# Designing a minibinder for dimethylarginine dimethylaminohydrolase 1

A tyrosine on a helix of dimethylarginine dimethylaminohydrolase 1 lies at the heart of this site, touched by both a loop and a helix of a 66-residue minibinder. Every structure here is predicted, and each verdict on binding is computed from those models rather than measured.

Target sequence: MATLGHPAAFGRATHAVVRALPESLCQHALRRTKGDEVDFARAERQHQLYVGVLGSKLGLQVVMLPADESLPDCVFVEDVAVVCEETALITRPGAPSRRKEVGMIKEALEKLQLSIVEMKDENATLDGGDVLFTGREFFVGLSKRTNQRGAEILADTFKDYAVSTVPVGDVLHLKSFCSMAGPNLIAIGSSESAQKALKVNTKLGTFEMQEAMPATWFF

Starting binder: MKRQFFLPRVPFFVNDTEEKVLEMELLLMIIWQSDDEEDREEAAEDFEKIYKEVYGEDIDIEDFFR

Predicted complex (target, then binder):
Amino acid sequence: MATLGHPAAFGRATHAVVRALPESLCQHALRRTKGDEVDFARAERQHQLYVGVLGSKLGLQVVMLPADESLPDCVFVEDVAVVCEETALITRPGAPSRRKEVGMIKEALEKLQLSIVEMKDENATLDGGDVLFTGREFFVGLSKRTNQRGAEILADTFKDYAVSTVPVGDVLHLKSFCSMAGPNLIAIGSSESAQKALKVNTKLGTFEMQEAMPATWFF
Amino acid sequence: MKRQFFLPRVPFFVNDTEEKVLEMELLLMIIWQSDDEEDREEAAEDFEKIYKEVYGEDIDIEDFFR
Repeated sequence: MATLGHPAAFGRATHAVVRALPESLCQHALRRTKGDEVDFARAERQHQLYVGVLGSKLGLQVVMLPADESLPDCVFVEDVAVVCEETALITRPGAPSRRKEVGMIKEALEKLQLSIVEMKDENATLDGGDVLFTGREFFVGLSKRTNQRGAEILADTFKDYAVSTVPVGDVLHLKSFCSMAGPNLIAIGSSESAQKALKVNTKLGTFEMQEAMPATWFF
Repeated sequence: MKRQFFLPRVPFFVNDTEEKVLEMELLLMIIWQSDDEEDREEAAEDFEKIYKEVYGEDIDIEDFFR
């Protein structure tokens, strides 16, 4: 039996790193499902409610990074870094247009004195939205944004944890249909593909939530 | 206790049903992570109400946190 990971590593967070919402995001429609685009005022309100929960309800120290209008997706900071314990893996995002986002995230995490590992291999791609950490192990979605080499580098970075890969079908990321919802609990989408993708690879409890926009699943 | 860092997913919604899913996700964060028992209890009650509105089924969300 490999040494247990750090269950406390998925315990109580103390800091959150977030990035402000650029207006340019709303000029690029989110392609998730159904209907209407989210305008900037609505997106900003939802973002501020979310940040408010992090700070006011959870008592986290929130580090807010400024928006960059040239980087429409910069608000999605989870995609550009994977943090476990006090090590940060700065990813190489699958979309070339997002690769400039990593600089500010790296600087912020350095100022917080995390140990930095950068994914610089030109054959590797990884979006953090494909990385699910359960507190004991990693699941990495193999998607259009994350490839096998990216998953290997993640495993080499966090050697104390087992890493398993999961094929991700036509959805954007692994965490488009699942996320941690408690210490031994995964929230999972209701679709058959989501259910099948996760049931084979986890011993955690699950409950269903409607699959929705990229941000419907946390942790 | 060690510092633990979080790079959260950021929610976005386009309709009423998806906004209710966001609300449930924020409530789960409170249920799981808040130090205030009253906040956790209120969040659980609100979650269960919204869950029934969205899915048509009852849930006891606190059973999942044992």

Names such as Y50, that tyrosine, always denote target residues; binder residues go by position. Each variant is compared with the parent sequence, the best design so far, and its changes are kept only if it ranks higher.

## What do P to V at position 8 and F to L at position 12 do?

The variant ranks about level with the parent sequence. In the binder's loop, valine adds L54 to proline's contacts, and leucine reaches beyond F76 to L25, V38 and A43. Losses elsewhere, including a salt bridge to E86, may offset this.

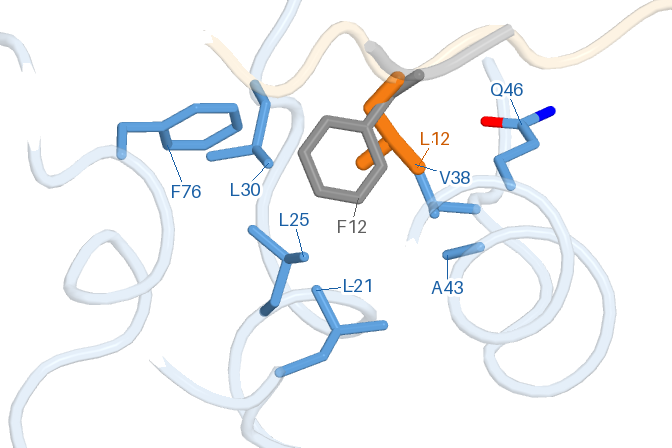
F to L at position 12 near L25, V38 and F76, with the old side chain gray, the new one orange and target residues blue. Each close-up shows one of several predicted models, with close polar atoms joined by dashes; the text goes by what most predictions agree on, which may be fewer bonds.

## How do V to A at position 10 and F to W at position 12 fare?

Predicted binding is essentially unchanged. The small alanine gives up H47 and Y50, while the bulky tryptophan adds L25, R31 and V38, possibly an even trade.

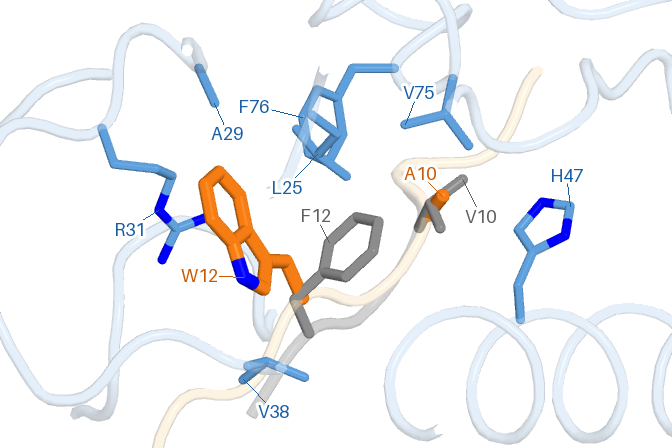
V to A at position 10 and F to W at position 12, near L25, R31 and F76.

## What about R to K at position 3 and V to A at position 10?

The ranking holds steady. Lysine keeps H15 but loses arginine's salt bridge to E86 and hydrogen bond to L112. Alanine retains only F76, and the binder shifts. The lost contacts appear dispensable here.

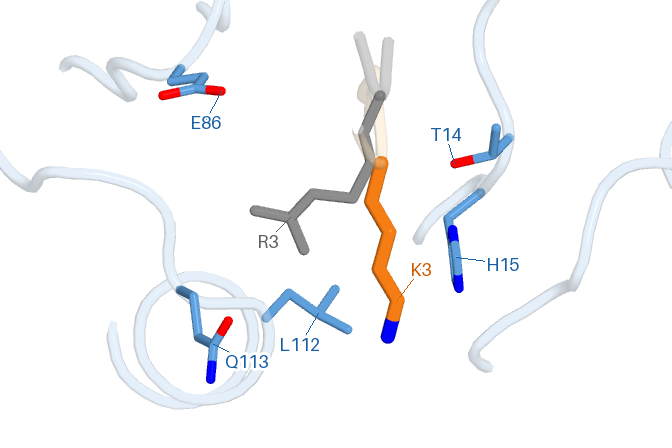
R to K at position 3, near H15, E86 and L112.

## What follows from P to A at position 8 and L to V at position 28?

Neither gain nor loss is predicted. Alanine has the backbone NH that proline lacks and forms backbone hydrogen bonds with V17, V77 and E78. In the first helix, valine trades F207 for W217, while position 29 loses Y50 and L54.

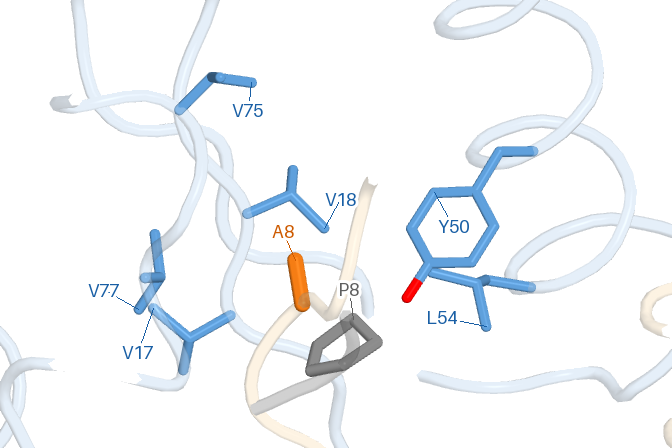
P to A at position 8, near V17, Y50 and V77.

## How do L to A at position 7 and E to I at position 25 compare?

They rank about the same as the parent sequence. Alanine, on the binder's strand, leaves a hydrophobic patch around V17, V77 and V83 and touches Y50. Isoleucine moves from T216 and W217 to F218 and F219, which may compensate.

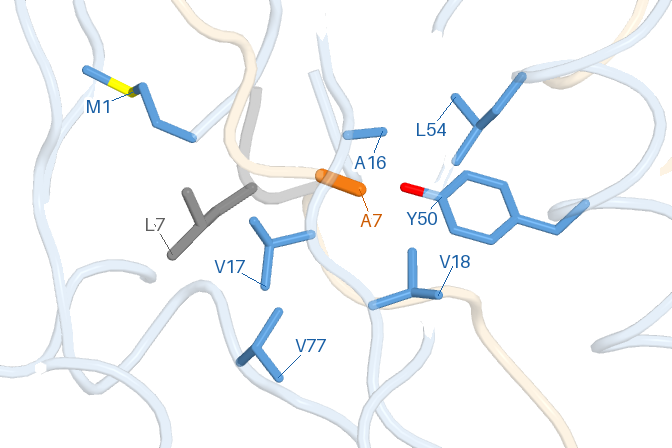
L to A at position 7, near V17, Y50 and V77.

## What do F to I at position 6 and F to Y at position 65 do?

The modelled interface improves, and both changes carry forward. Isoleucine preserves the strand pairing with H15 and V17, exchanging L54 and F219 for A13. Tyrosine, in the third helix, loses G182 and P183, but its hydroxyl bonds to the A181 backbone. Either change could be responsible.

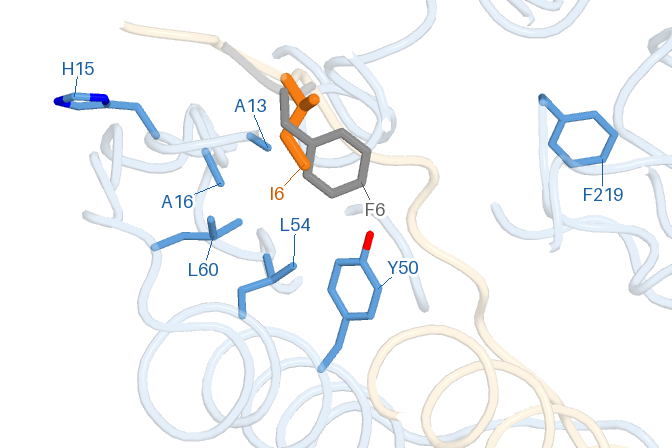
F to I at position 6, near A13, A16 and L54.

## What about F to K at position 13 and E to Y at position 18?

Predicted binding stays level. Lysine loses F218 but keeps the hydrogen bond to Q46, which uses the binder's backbone. Tyrosine rests against A212, where glutamate had no lasting contact.

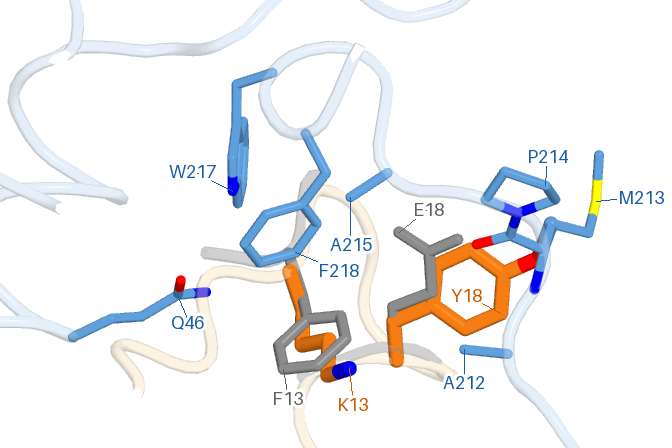
F to K at position 13 and E to Y at position 18, near Q46, A212 and F218.

## How do P to V at position 11 and F to V at position 12 fare?

This pair is predicted to weaken binding. Position 11 moves from Y50 to F218. Position 12 loses L21, A43, H47 and V75, touching only V38 and F76. Valine may be too short for that pocket, and removing proline may loosen the loop.

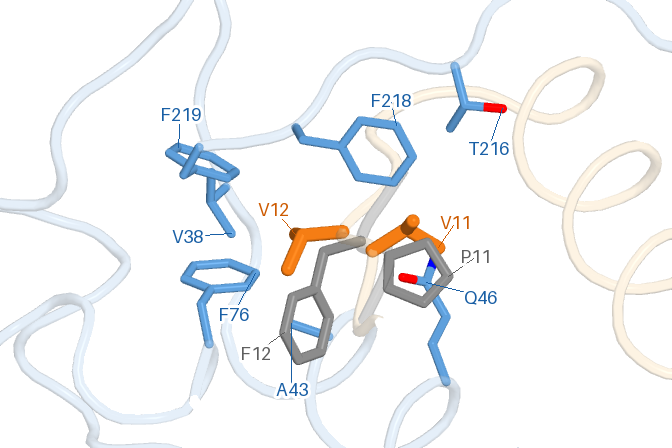
P to V at position 11 and F to V at position 12, near V38, F76 and F218.

## What follows from L to F at position 7 and W to S at position 32?

The variant ranks lower. Phenylalanine keeps leucine's contacts and adds E78 and L109. Tryptophan had covered F10 and A181 through P183, whereas the small, polar serine only grazes A181 and G182. Lost nonpolar packing is a plausible cause, though the binder also repositions.

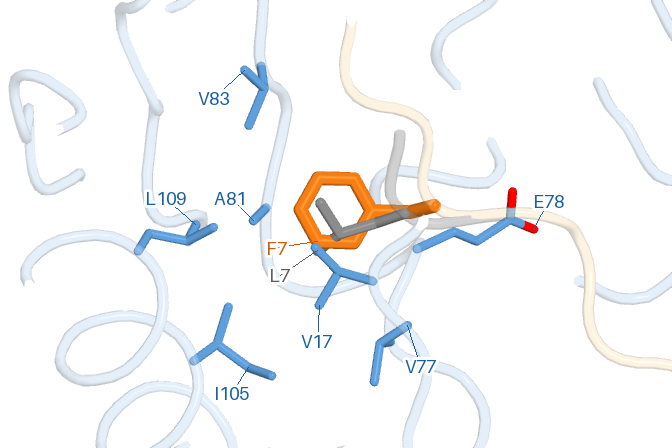
L to F at position 7, near V17, V83 and L109.

## What do E to L at position 19 and I to Y at position 59 do?

The result is a large predicted loss. Uncharged leucine forfeits the first helix's salt bridges to R42 and R45. Tyrosine, in a loop, loses isoleucine's contact with F207, and position 65 lets go of A181 and L185. Neither change can be blamed alone.

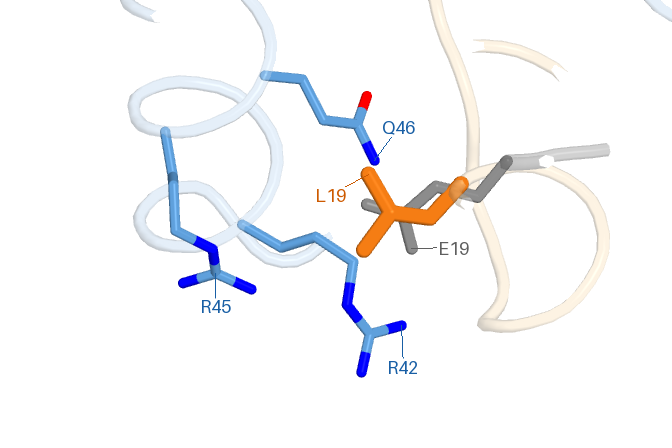
E to L at position 19, near R42, R45 and Q46.

## How do P to G at position 8 and V to P at position 10 compare?

This variant is predicted to bind more tightly and becomes the parent sequence. Glycine gives up V18 and Y50 for backbone hydrogen bonds with V17, V77 and E78. Proline settles against H47, Y50, V75 and F76, which valine only brushed. Alanine at position 8 made the same bonds without a gain, so the benefit may come from combining a flexible residue with a rigid one.

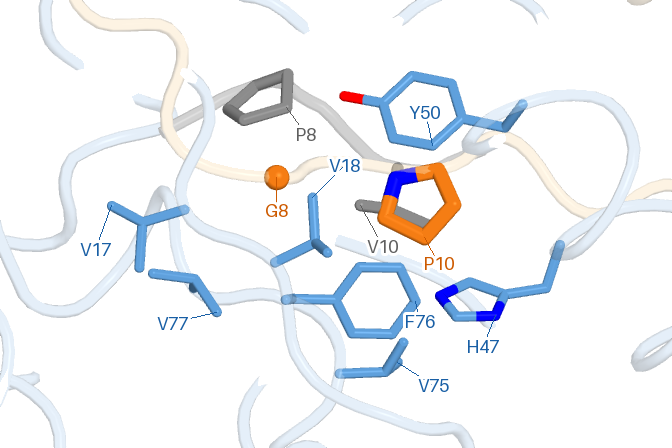
P to G at position 8 and V to P at position 10, near V17, Y50 and F76.

## What about L to F at position 7 and R to K at position 9?

The ranking scarcely moves. Phenylalanine again adds L109, while lysine swaps salt bridges with E78 and D79 for a hydrogen bond to the K175 backbone. This tolerance of phenylalanine points to serine at position 32 as the likelier cause of their earlier joint loss.

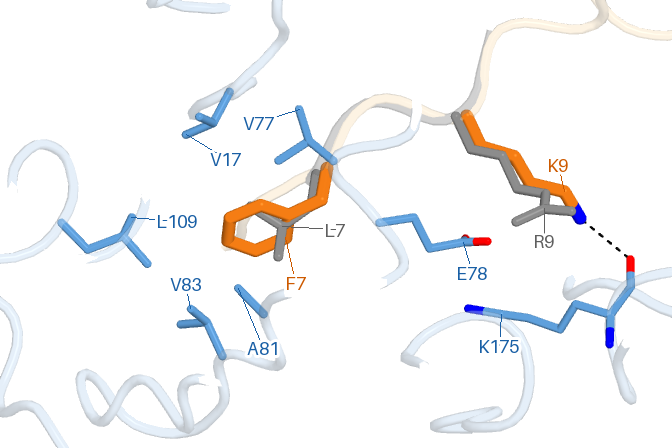
L to F at position 7 and R to K at position 9, near E78, L109 and K175.

## How do R to E at position 9 and F to L at position 64 fare?

Modelled binding is much the same. Leucine preserves the third helix's contacts with L185 and F207. Glutamate keeps the backbone bond to Y50 but puts negative charge beside E78 and D79, arginine's former partners. The contacts do not explain why this is tolerated.

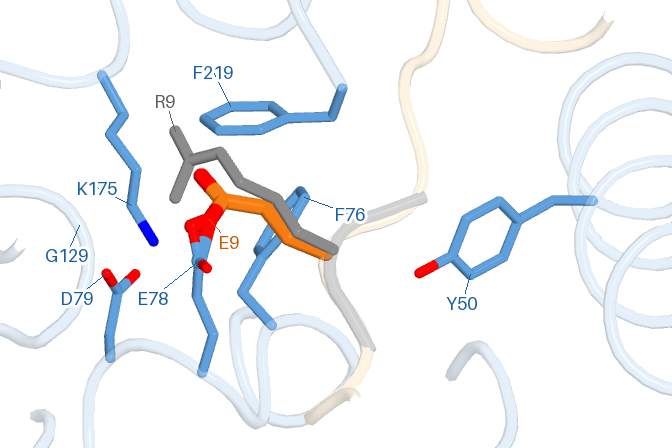
R to E at position 9, near Y50, E78 and D79.

## What follows from E to Q at position 18 and E to N at position 19?

The variant ranks alongside the parent sequence. Glutamine leaves M213 to hydrogen-bond with the A212 backbone, and asparagine loses the salt bridge to R42. Removing the charge at position 19 therefore seems insufficient to explain the earlier large loss.

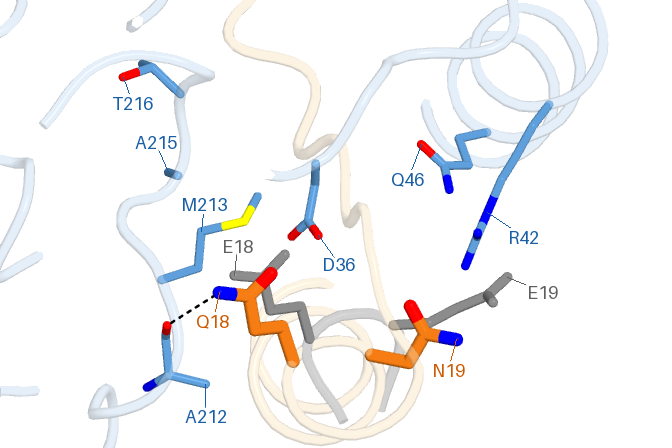
E to Q at position 18 and E to N at position 19, near R42, A212 and M213.

## What do W to M at position 32 and E to K at position 57 do?

They are predicted to strengthen binding, and both are kept. Methionine loses G182 and P183 but, unlike serine, maintains nonpolar packing with F10, M180 and A181. Lysine gives a previously unengaged loop position a salt bridge to E208. Both may contribute.

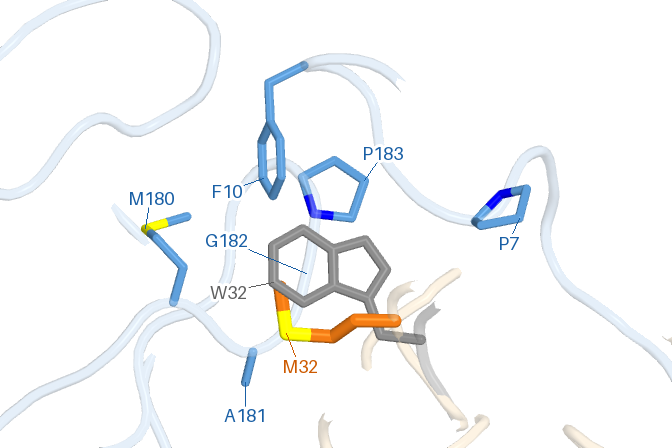
W to M at position 32, near F10, M180 and A181.

## What about R to N at position 9 and E to K at position 62?

No real change in binding is predicted. Asparagine replaces the salt bridge to E78 with a hydrogen bond and removes a positive charge near K175. Lysine, in the third helix, leans on L4, which glutamate hardly reached.

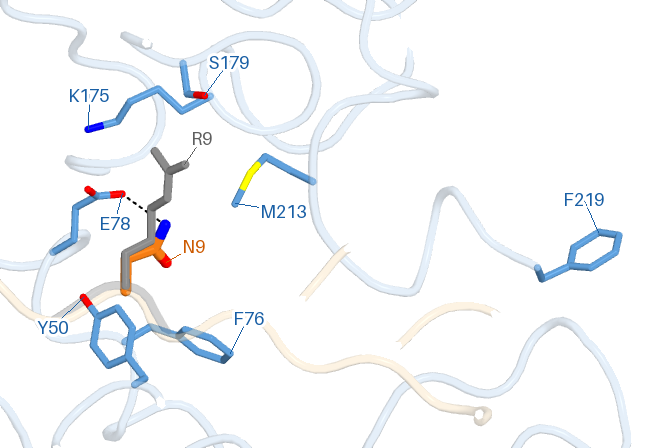
R to N at position 9, near Y50, E78 and K175.

## How do F to Y at position 13 and I to F at position 59 fare?

The variant ranks higher, and both changes stay. Tyrosine keeps the backbone bond to Q46 but loses A212, and phenylalanine loses isoleucine's contact with F207. These local contacts do not explain the gain. The binder shifts, however, bringing position 12 against L25, position 19 against R42 and position 32 against F219, which may help.

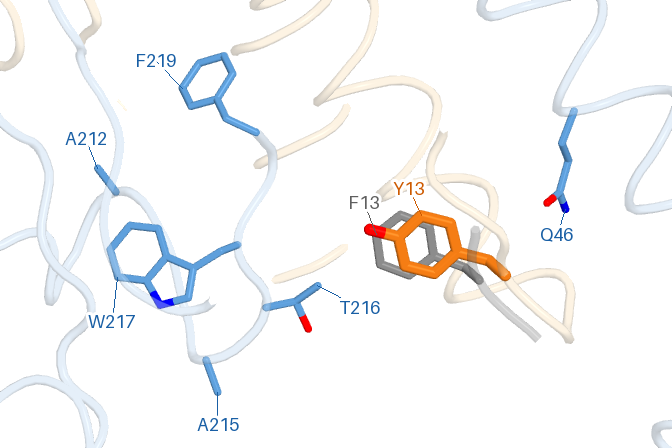
F to Y at position 13, near Q46, A212 and W217.

## What does this target want from a binder?

That last variant is the best overall and ranks far higher than the start. It carries I at position 6, G at 8, P at 10, Y at 13, M at 32, K at 57, F at 59 and Y at 65.

Final binder: MKRQFILGRPPFYVNDTEEKVLEMELLLMIIMQSDDEEDREEAAEDFEKIYKEVYGKDFDIEDFYR

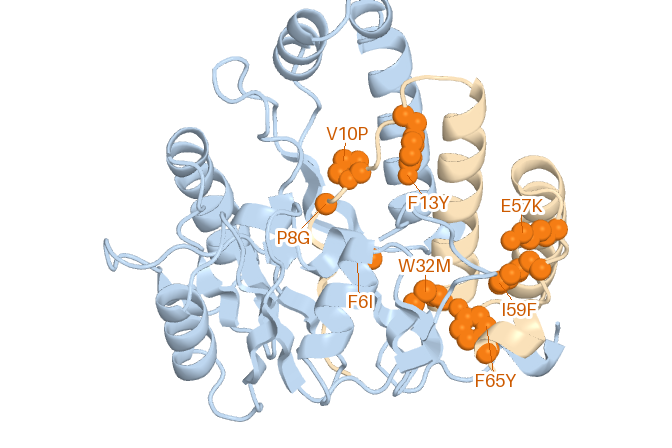
The final complex, with the target pale blue, the binder pale orange and side chains that differ from the start as orange spheres.

The predictions favor a strand at positions 4 to 7 that pairs with T14, H15 and V17, with isoleucine at 6 and leucine or phenylalanine at 7 facing the hydrophobic patch. In the following loop, they favor glycine at 8 for backbone bonding, prolines at 10 and 11 against Y50, and a large hydrophobic residue at 12 beside F76. Position 9 accepts positive, negative or neutral polar side chains, its backbone holding Y50 throughout.

In the favored models, the first helix offers glutamate at 19 to R42 and R45, nonpolar side chains at 26, 29 and 30 to the surface around V53, and methionine at 32 to A181. Tyrosine at 65 bonds to the A181 backbone. Lysine at 57 and phenylalanine at 59 accompany gains but make no steady contact in the final model.

The predictions argue against valines at 11 and 12 together, serine at 32, and especially leucine at 19 with tyrosine at 59. Because all changes come in pairs, preferences at single positions remain inferences.